# Recognition of a MerR family regulator by an antibody Fv

A glutamine projected from a helix of the target, a bacterial MerR family transcriptional regulator, and met both the heavy chain (HC) and the light chain (LC) of an antibody Fv. All structures and binding effects described here were computed, not measured.

Target: MKKYFTIGETAALLGVSTQTLRFYDKKSILKPGYTDNENGYRYYTFEQFHYIDRIKYLQKMNMSLSDIKTIMESGDKIN

Starting design: VH: EVQLQESGPSLVKPSQTLSLTCSVTGDSITTNPWSWIRKFPGNKLEYMGYIDPEGDTEYHPSLKSRISITRDTSKNQYYLQLNSVTTEDTATYYCASGDGFVWGAGTTVTVSS VL: DIVLTQSPATLSVTPGDSVSLSCRASQSVYSDLHWYQQKSHESPRLLIKYASTLESGIPSRFSGSGSGTDFTLSINSVETEDFGMYFCQQDMAELFTFGGGTKLEIK

The predicted pose of the binder on its target:
């Protein structure tokens, strides 16, 4: 299993856009596993994929991004 | 399905502000980023910038001093303003989804005296 | 800025010919490169996403290949409806850039 996936590979595998993943980073909803200091390229780990899927799911359920951020910061499930 | 449609004037005089509206149907403008792209005579495409789900923007560096992208979430519309236009701003303007995969029909704007 | 250079600028072909269009990136974009067709008076139409994935509804005579900096759009047995402009686009960087285009015209 490769350790890092590019933003495009991550977007393609998970059915989200790259601009959505950049938005998650900028709002600290989900930070990439690694960002290259020289070119700014974002990379994600396989372990992060389930977090991205969860954010997508919560957005589809019309949860506000503020509430999603709170849930993701608790590292936990929806009660 | 998501549909985007541009509207606004087809002719703008030099030094004035170009103002365009994108009307979005089939999705809420608060759930995804949304973009403006233009095509110059000669078929050069330029990504102008985008507005994110919280209303924050990112702009192409060459336009940063003149461009503004805003939105009205109650109308499900987002807007382009380009100040101080010159003939070099003559182009077809498109609104597009944040990934660039869905495009509006485009509107041609000529900047001329 | 990531510069995408398309070649040739113009490609004149007879229907039934197979052709390849080139897009080269100034730095690696891995597979984050997409291909569009634009016919006169129409908006761009997505053909290929992520270098090689054919978009739903696009004829199978279109295919894409490449990664890193060198990418190719191939059209097997060109049809008269295929003439128009072809653009590549990268989204590895936040502010997308496009190639200068290749005009496919019927000889």
């Amino acid at each position: 299993m490769k350790k890092y996936f590019t933003i495009g590979e991550t977007a393609a595998l998970l059915g989200v856009s790259t601009q959505t993943l950049r938005f998650y980073d900028k709002k600290s909803i989900l930070k990439p596993g690694y960002t290259d200091n020289e070119n700014g390229y974002r990379y994600y780990t396989f372990e992060q994929f389930h977090y991205i899927d969860r954010i997508k799911y919560l957005q589809k359920m019309n949860m506000s991004l503020s509430d999603i951020k709170t849930i993701m910061e608790s590292g936990d499930k929806i009660n | 399905e998501v549909q985007l449609q541009e509207s606004g004037p087809s002719l703008v005089k030099p030094s004035q502000t170009l103002s365009l509206t994108c009307s979005v149907t089939g999705d809420s403008i608060t759930t995804n980023p949304w973009s403006w792209i233009r095509k110059f005579p000669g078929n050069k495409l330029e990504y102008m910038g985008y507005i994110d789900p919280e209303g924050d923007t990112e702009y192409h560096p060459s336009l940063k001093s003149r461009i503004s992208i805003t939105r009205d979430t109650s109308k499900n519309q987002y807007y382009l303003q380009l100040n101080s236009v010159t003939t070099e701003d003559t182009a077809t303007y498109y609104c597009a989804s944040g990934d660039g995969f869905v495009w509006g029909a485009g509107t041609t704007v000529t900047v001329s005296s | 800025d990531i510069v995408l250079t398309q070649s040739p600028a113009t490609l004149s072909v007879t229907p039934g010919d197979s052709v390849s269009l080139s897009c080269r990136a100034s730095q690696s974009v891995y597979s984050d490169l997409h291909w569009y067709q634009q016919k006169s008076h129409e908006s761009p139409r997505l053909l290929i996403k992520y270098a090689s994935t054919l978009e739903s509804g696009i004829p199978s005579r279109f295919s894409g290949s490449g990664s890193g900096t060198d990418f190719t759009l191939s059209i097997n047995s060109v049809e008269t409806e295929d003439f128009g402009m072809y653009f590549c686009q990268q989204d590895m960087a936040e502010l997308f850039t496009f190639g200068g285009g290749t005009k496919l015209e019927i000889k």

Numbering runs sequentially along each chain; antibody residues are marked HC or LC, and unmarked residues belong to the target. The glutamine, Q19, lay mainly among aromatic side chains. Acidic HC residues faced K26 and K27, while LC loops covered G8, R22 and Y41.

## HC D56Q + LC D32H

With this pair, predicted binding came out far weaker than for the starting design. HC Q56 gave up a salt bridge to K27, and HC D52 lost its own. LC H32 kept the aspartate's G8 contacts and added a hydrogen bond to T6. Lost charge pairing was a plausible cause, although either replacement could have contributed.

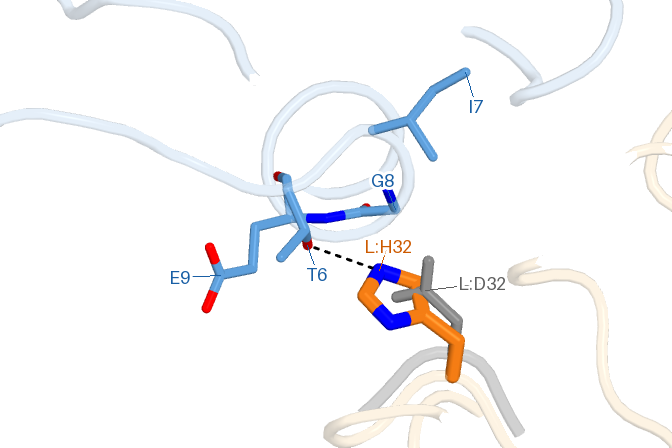
LC D32H near T6, G8 and E9, with the old side chain gray, the new one orange and the target residues blue. These views use one predicted model apiece and draw its polar contacts as dashes; the description keeps to bonds found in a majority of the models.

## HC D99Y + LC A93V

These replacements were predicted to be unfavorable. HC Y99 extended the aspartate's S17 contact to G15 and V16, hydrogen-bonding to the G15 backbone. LC V93 reached Y41, whereas alanine had only grazed R22. However, LC E94 lost its backbone hydrogen bond to Q19, perhaps outweighing the added packing.

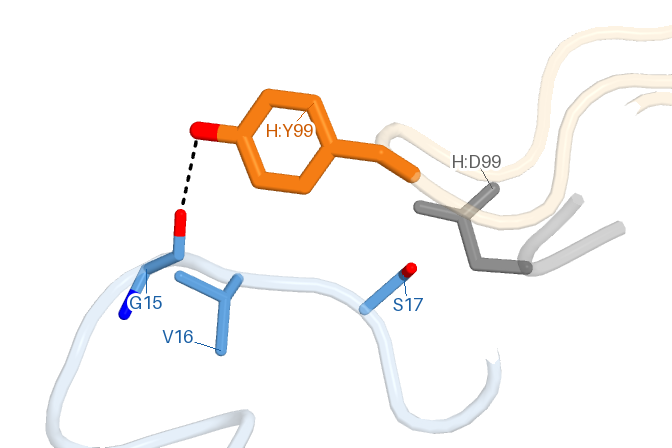
HC D99Y beside G15, V16 and S17, with the old binder superimposed on the new pose.

## LC S28F

Modelling suggested essentially unchanged binding. LC residue 28 bonded to Y41 through its backbone, which phenylalanine could do as well as serine. The ring added no contact, and LC Q27 lost its hydrogen bond to Y41. The starting design was retained.

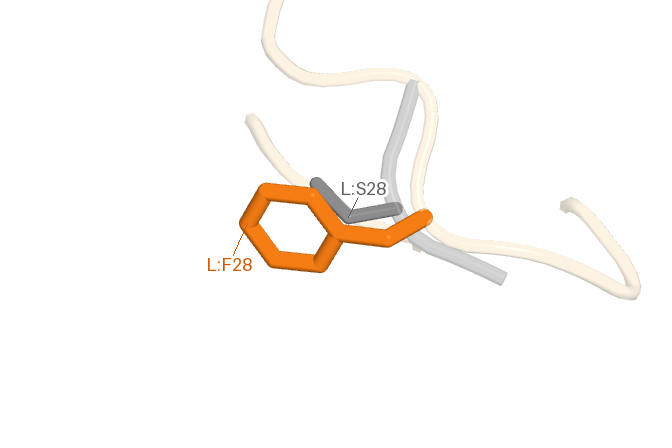
LC S28F, with no target residue near enough to be drawn.

## LC Y50W + LC M92I

Computed affinity turned out higher, and this mutant became the best design so far. The larger ring of LC W50 covered A11 as well as G8 and A12, small residues that leave a helix face open to a flat side chain. LC I92 gave up methionine's packing against T6 and I7 but retained Y41 and the backbone bond to R22. New hydrogen bonds joined LC D32 to T6 and the LC A93 backbone to R22. Neither replacement could be credited alone.

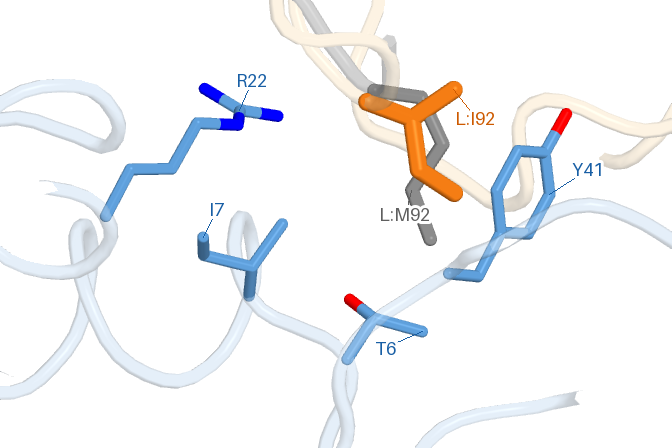
LC M92I among T6, I7, R22 and Y41.

## LC I92M + LC A93G

Once these replacements were made, the antibody was expected to grip more loosely than the best design so far. Methionine regained T6 and I7, glycine kept the backbone bond to R22, and LC E94 gained a salt bridge to R42. Against this, HC P33 left T20, and the hydrogen bonds from LC D32 to T6 and LC E94 to Q19 disappeared. Glycine may have made the loop too pliable.

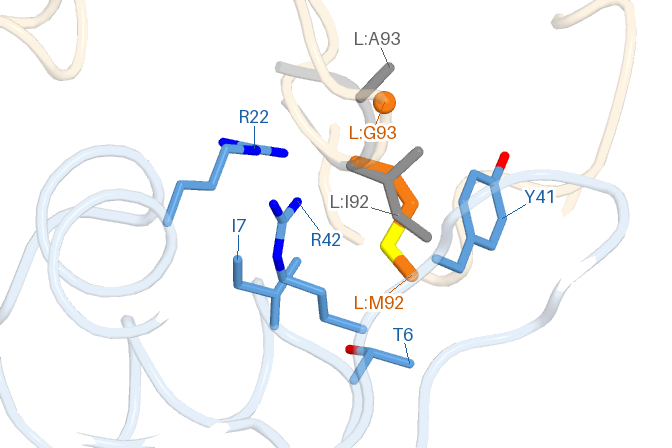
LC I92M + LC A93G with T6, I7, R22, Y41 and R42.

## HC D56I

With isoleucine here, predicted binding came out far weaker. The salt bridge to K27 gave way to a glancing contact, with no change elsewhere. A hydrocarbon side chain cannot stabilize a lysine's ammonium group, so the loss of a polar partner probably explained the penalty.

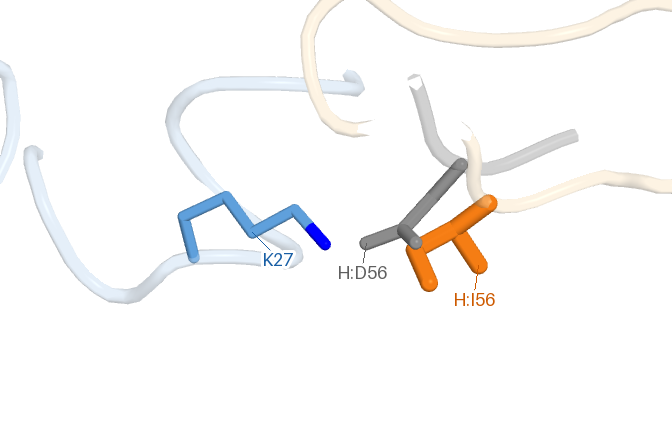
HC D56I opposite K27.

## LC Y30F + LC W50Y

This pair had no appreciable predicted effect and was not kept. LC F30 still lay against T6, Y41 and Y43 but lacked the hydroxyl that had bonded to Y43, while LC Y50 no longer reached A11. Both lost contacts seemed dispensable, unless the replacements offset each other.

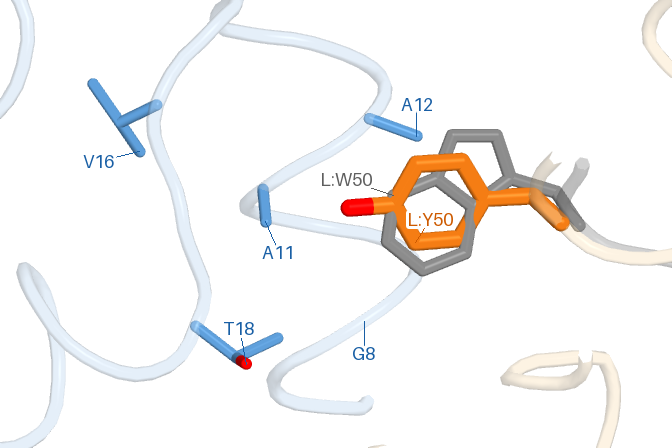
LC W50Y near G8, A11 and A12.

## LC D32S

The calculation suggested better binding, and serine was carried forward. Aspartate had hydrogen-bonded to T6 and the G8 backbone, whereas serine scarcely reached G8. LC D91 also lost its side-chain hydrogen bond and packing with T18. The contacts did not explain the gain; possibly it had been costly to bury a carboxylate near E9.

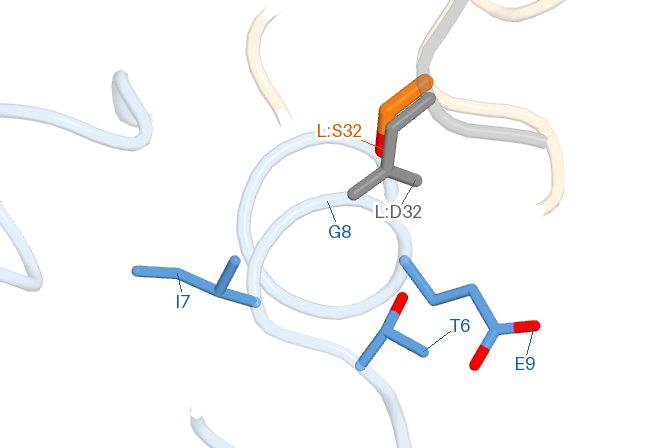
LC D32S beside T6, I7, G8 and E9.

## LC S32Q

Predicted affinity following this replacement turned out much lower. Unlike serine, glutamine bonded to T6 and the G8 backbone and pressed against I7 and G8. Yet LC W50 lost A11, and LC D91 lost its backbone bond to T18. The longer side chain apparently made its contacts at its neighbors' expense.

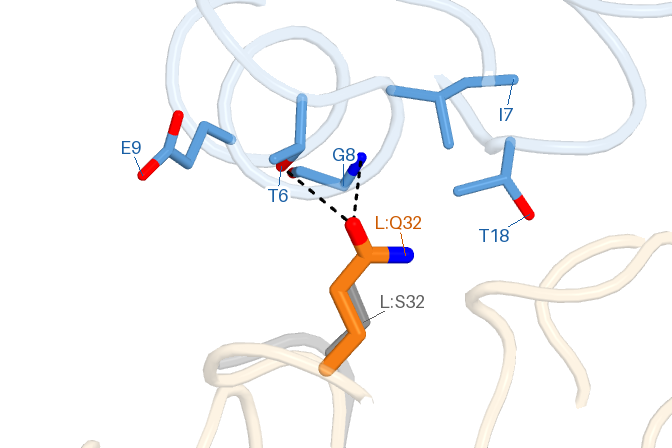
LC S32Q with T6, I7, G8 and T18.

## HC D56T + HC D99S

This mutant was expected to hold the target about as tightly as the best design so far, and was set aside. HC T56 exchanged the K27 salt bridge for a hydrogen bond, and HC S99 largely withdrew from S17. The contrast with isoleucine suggested that a neutral residue could serve at HC 56 if it still bonded to the lysine.

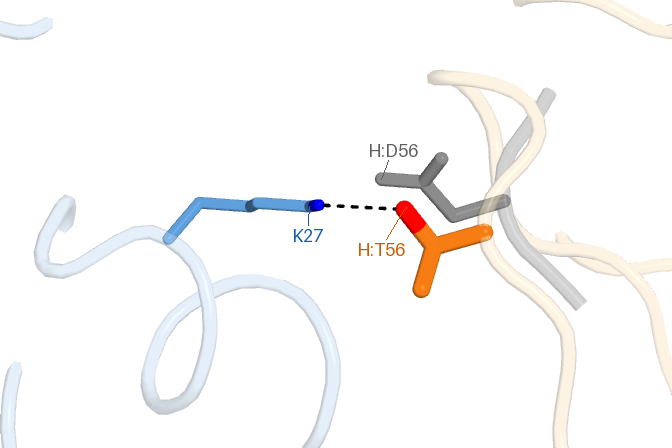
HC D56T opposite K27.

## LC S28G

With glycine, computed binding came out about equal to that of the best design so far, and serine stayed. The backbone bond to Y41 survived, as it had with phenylalanine, implying that the side chain mattered little.

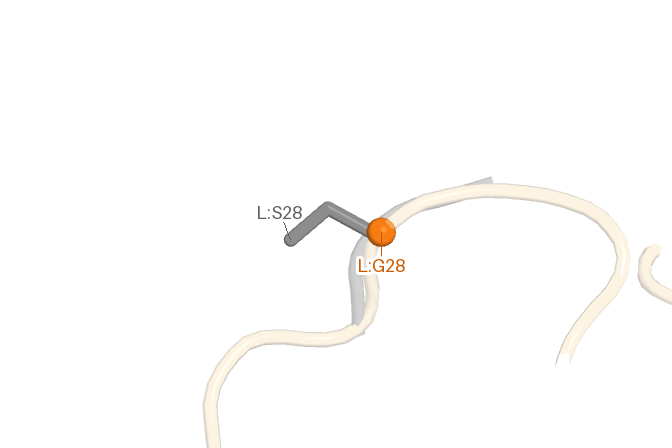
LC S28G, with no target residue within drawing range.

## LC I92L

Leucine was predicted to be strongly unfavorable. Like isoleucine, it touched Y41 and bonded to R22 through its backbone, but LC S28 lost its backbone bond to Y41, and LC Y30 its packing on that ring. Moving the side-chain branch by one carbon seemed to disturb the fit around Y41.

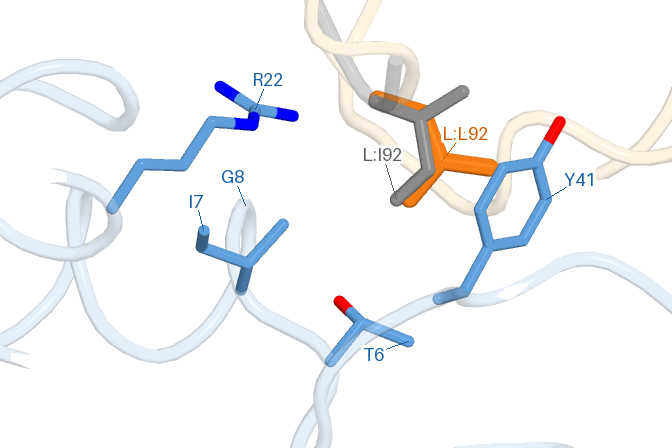
LC I92L among T6, I7, R22 and Y41.

## LC D91N

Modelling pointed to about the same binding, and the amide was not adopted. Backbone hydrogen bonds to T18 and R22 faded to marginal contacts. Why this cost so little was not evident from the interface.

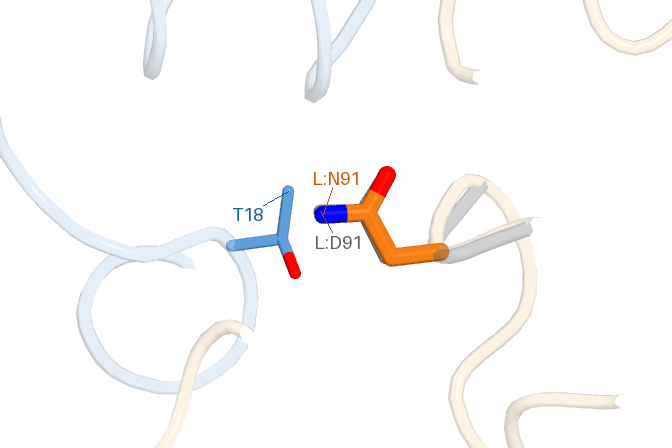
LC D91N beside T18.

## HC Y50I + LC I92R

Computed affinity turned out lower. HC I50 still touched Q19 but could not reproduce tyrosine's hydrogen bond to K26. LC R92 kept isoleucine's contacts, yet LC Q27 and LC S28 lost their bonds to Y41, and LC D91 switched from a backbone to a side-chain bond with T18. The disturbance at Y41 recalled leucine, although the HC replacement may have shared responsibility.

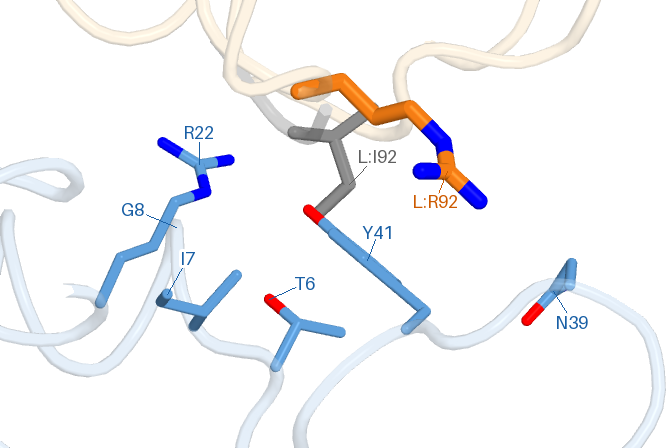
LC I92R near R22, N39 and Y41.

## LC Y30L + LC W50T

Once both rings were replaced, the modelled grip was looser than in the best design so far. LC L30 retained T6 and Y41 but met Y43 through packing instead of a hydrogen bond. LC T50 only brushed A12, and LC D91 again changed how it bonded to T18. Uncovering the helix at G8 and A11 was a likely cost, though it was not isolated.

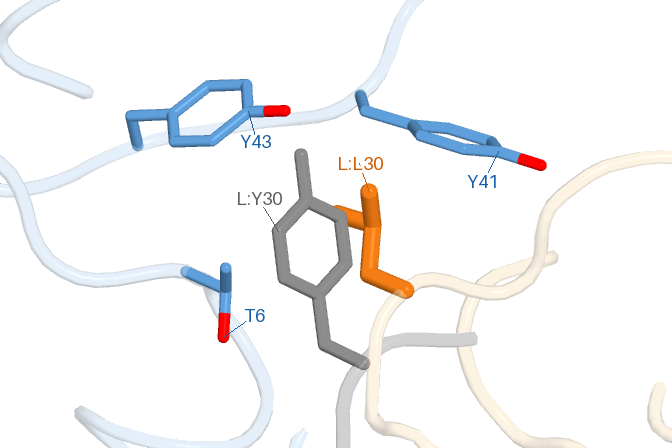
LC Y30L with T6, Y41 and Y43.

## HC T57A + LC Y30H

With this pair, predicted binding came out stronger, and both replacements were kept. LC H30 preserved ring packing against T6 and Y41 without the hydrogen bond to Y43. HC residue 57 made no persistent target contact before or after. The contacts neither explained the gain nor showed which replacement supplied it.

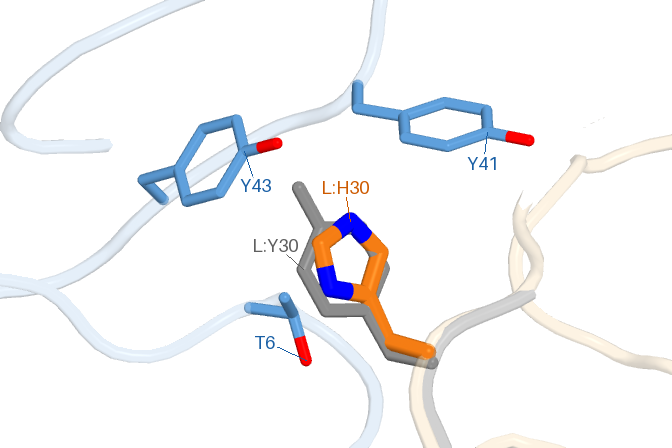
LC Y30H with T6, Y41 and Y43.

## The resulting design and the target's preferences

The best design overall carried HC T57A + LC Y30H + LC D32S + LC Y50W + LC M92I. Its interface was modelled with confidence, and its predicted binding was far better than at the start.

Final design: VH: EVQLQESGPSLVKPSQTLSLTCSVTGDSITTNPWSWIRKFPGNKLEYMGYIDPEGDAEYHPSLKSRISITRDTSKNQYYLQLNSVTTEDTATYYCASGDGFVWGAGTTVTVSS VL: DIVLTQSPATLSVTPGDSVSLSCRASQSVHSSLHWYQQKSHESPRLLIKWASTLESGIPSRFSGSGSGTDFTLSINSVETEDFGMYFCQQDIAELFTFGGGTKLEIK

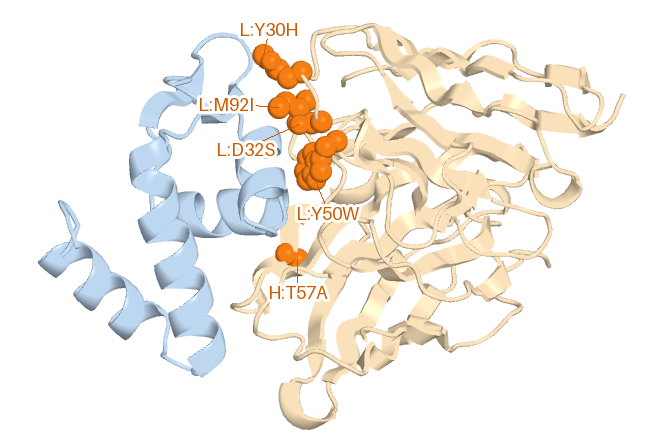
The final complex, with the target pale blue, the binder pale orange and side chains that differ from the start as orange spheres.

The predictions favored an acidic HC patch, with HC D52, HC E54 and HC D56 facing K27 and HC E58 facing K26. At HC 56 they called for a side chain that bonded to the lysine, whether aspartate or, in one paired mutant, threonine. Q19 remained enclosed by HC P33, HC Y47, HC Y50, LC E94 and LC F96, although most of these were never varied.

In the LC, the predictions favored a small serine at position 32 opposite G8, isoleucine at 92 beside Y41 and, on evidence from paired replacements only, rings at 30 and 50. LC 28 worked through its backbone and tolerated very different sizes. The choices to avoid were isoleucine at HC 56, glutamine at LC 32 and leucine at LC 92. More generally, added contacts tended not to improve predicted binding when they displaced those of neighboring residues.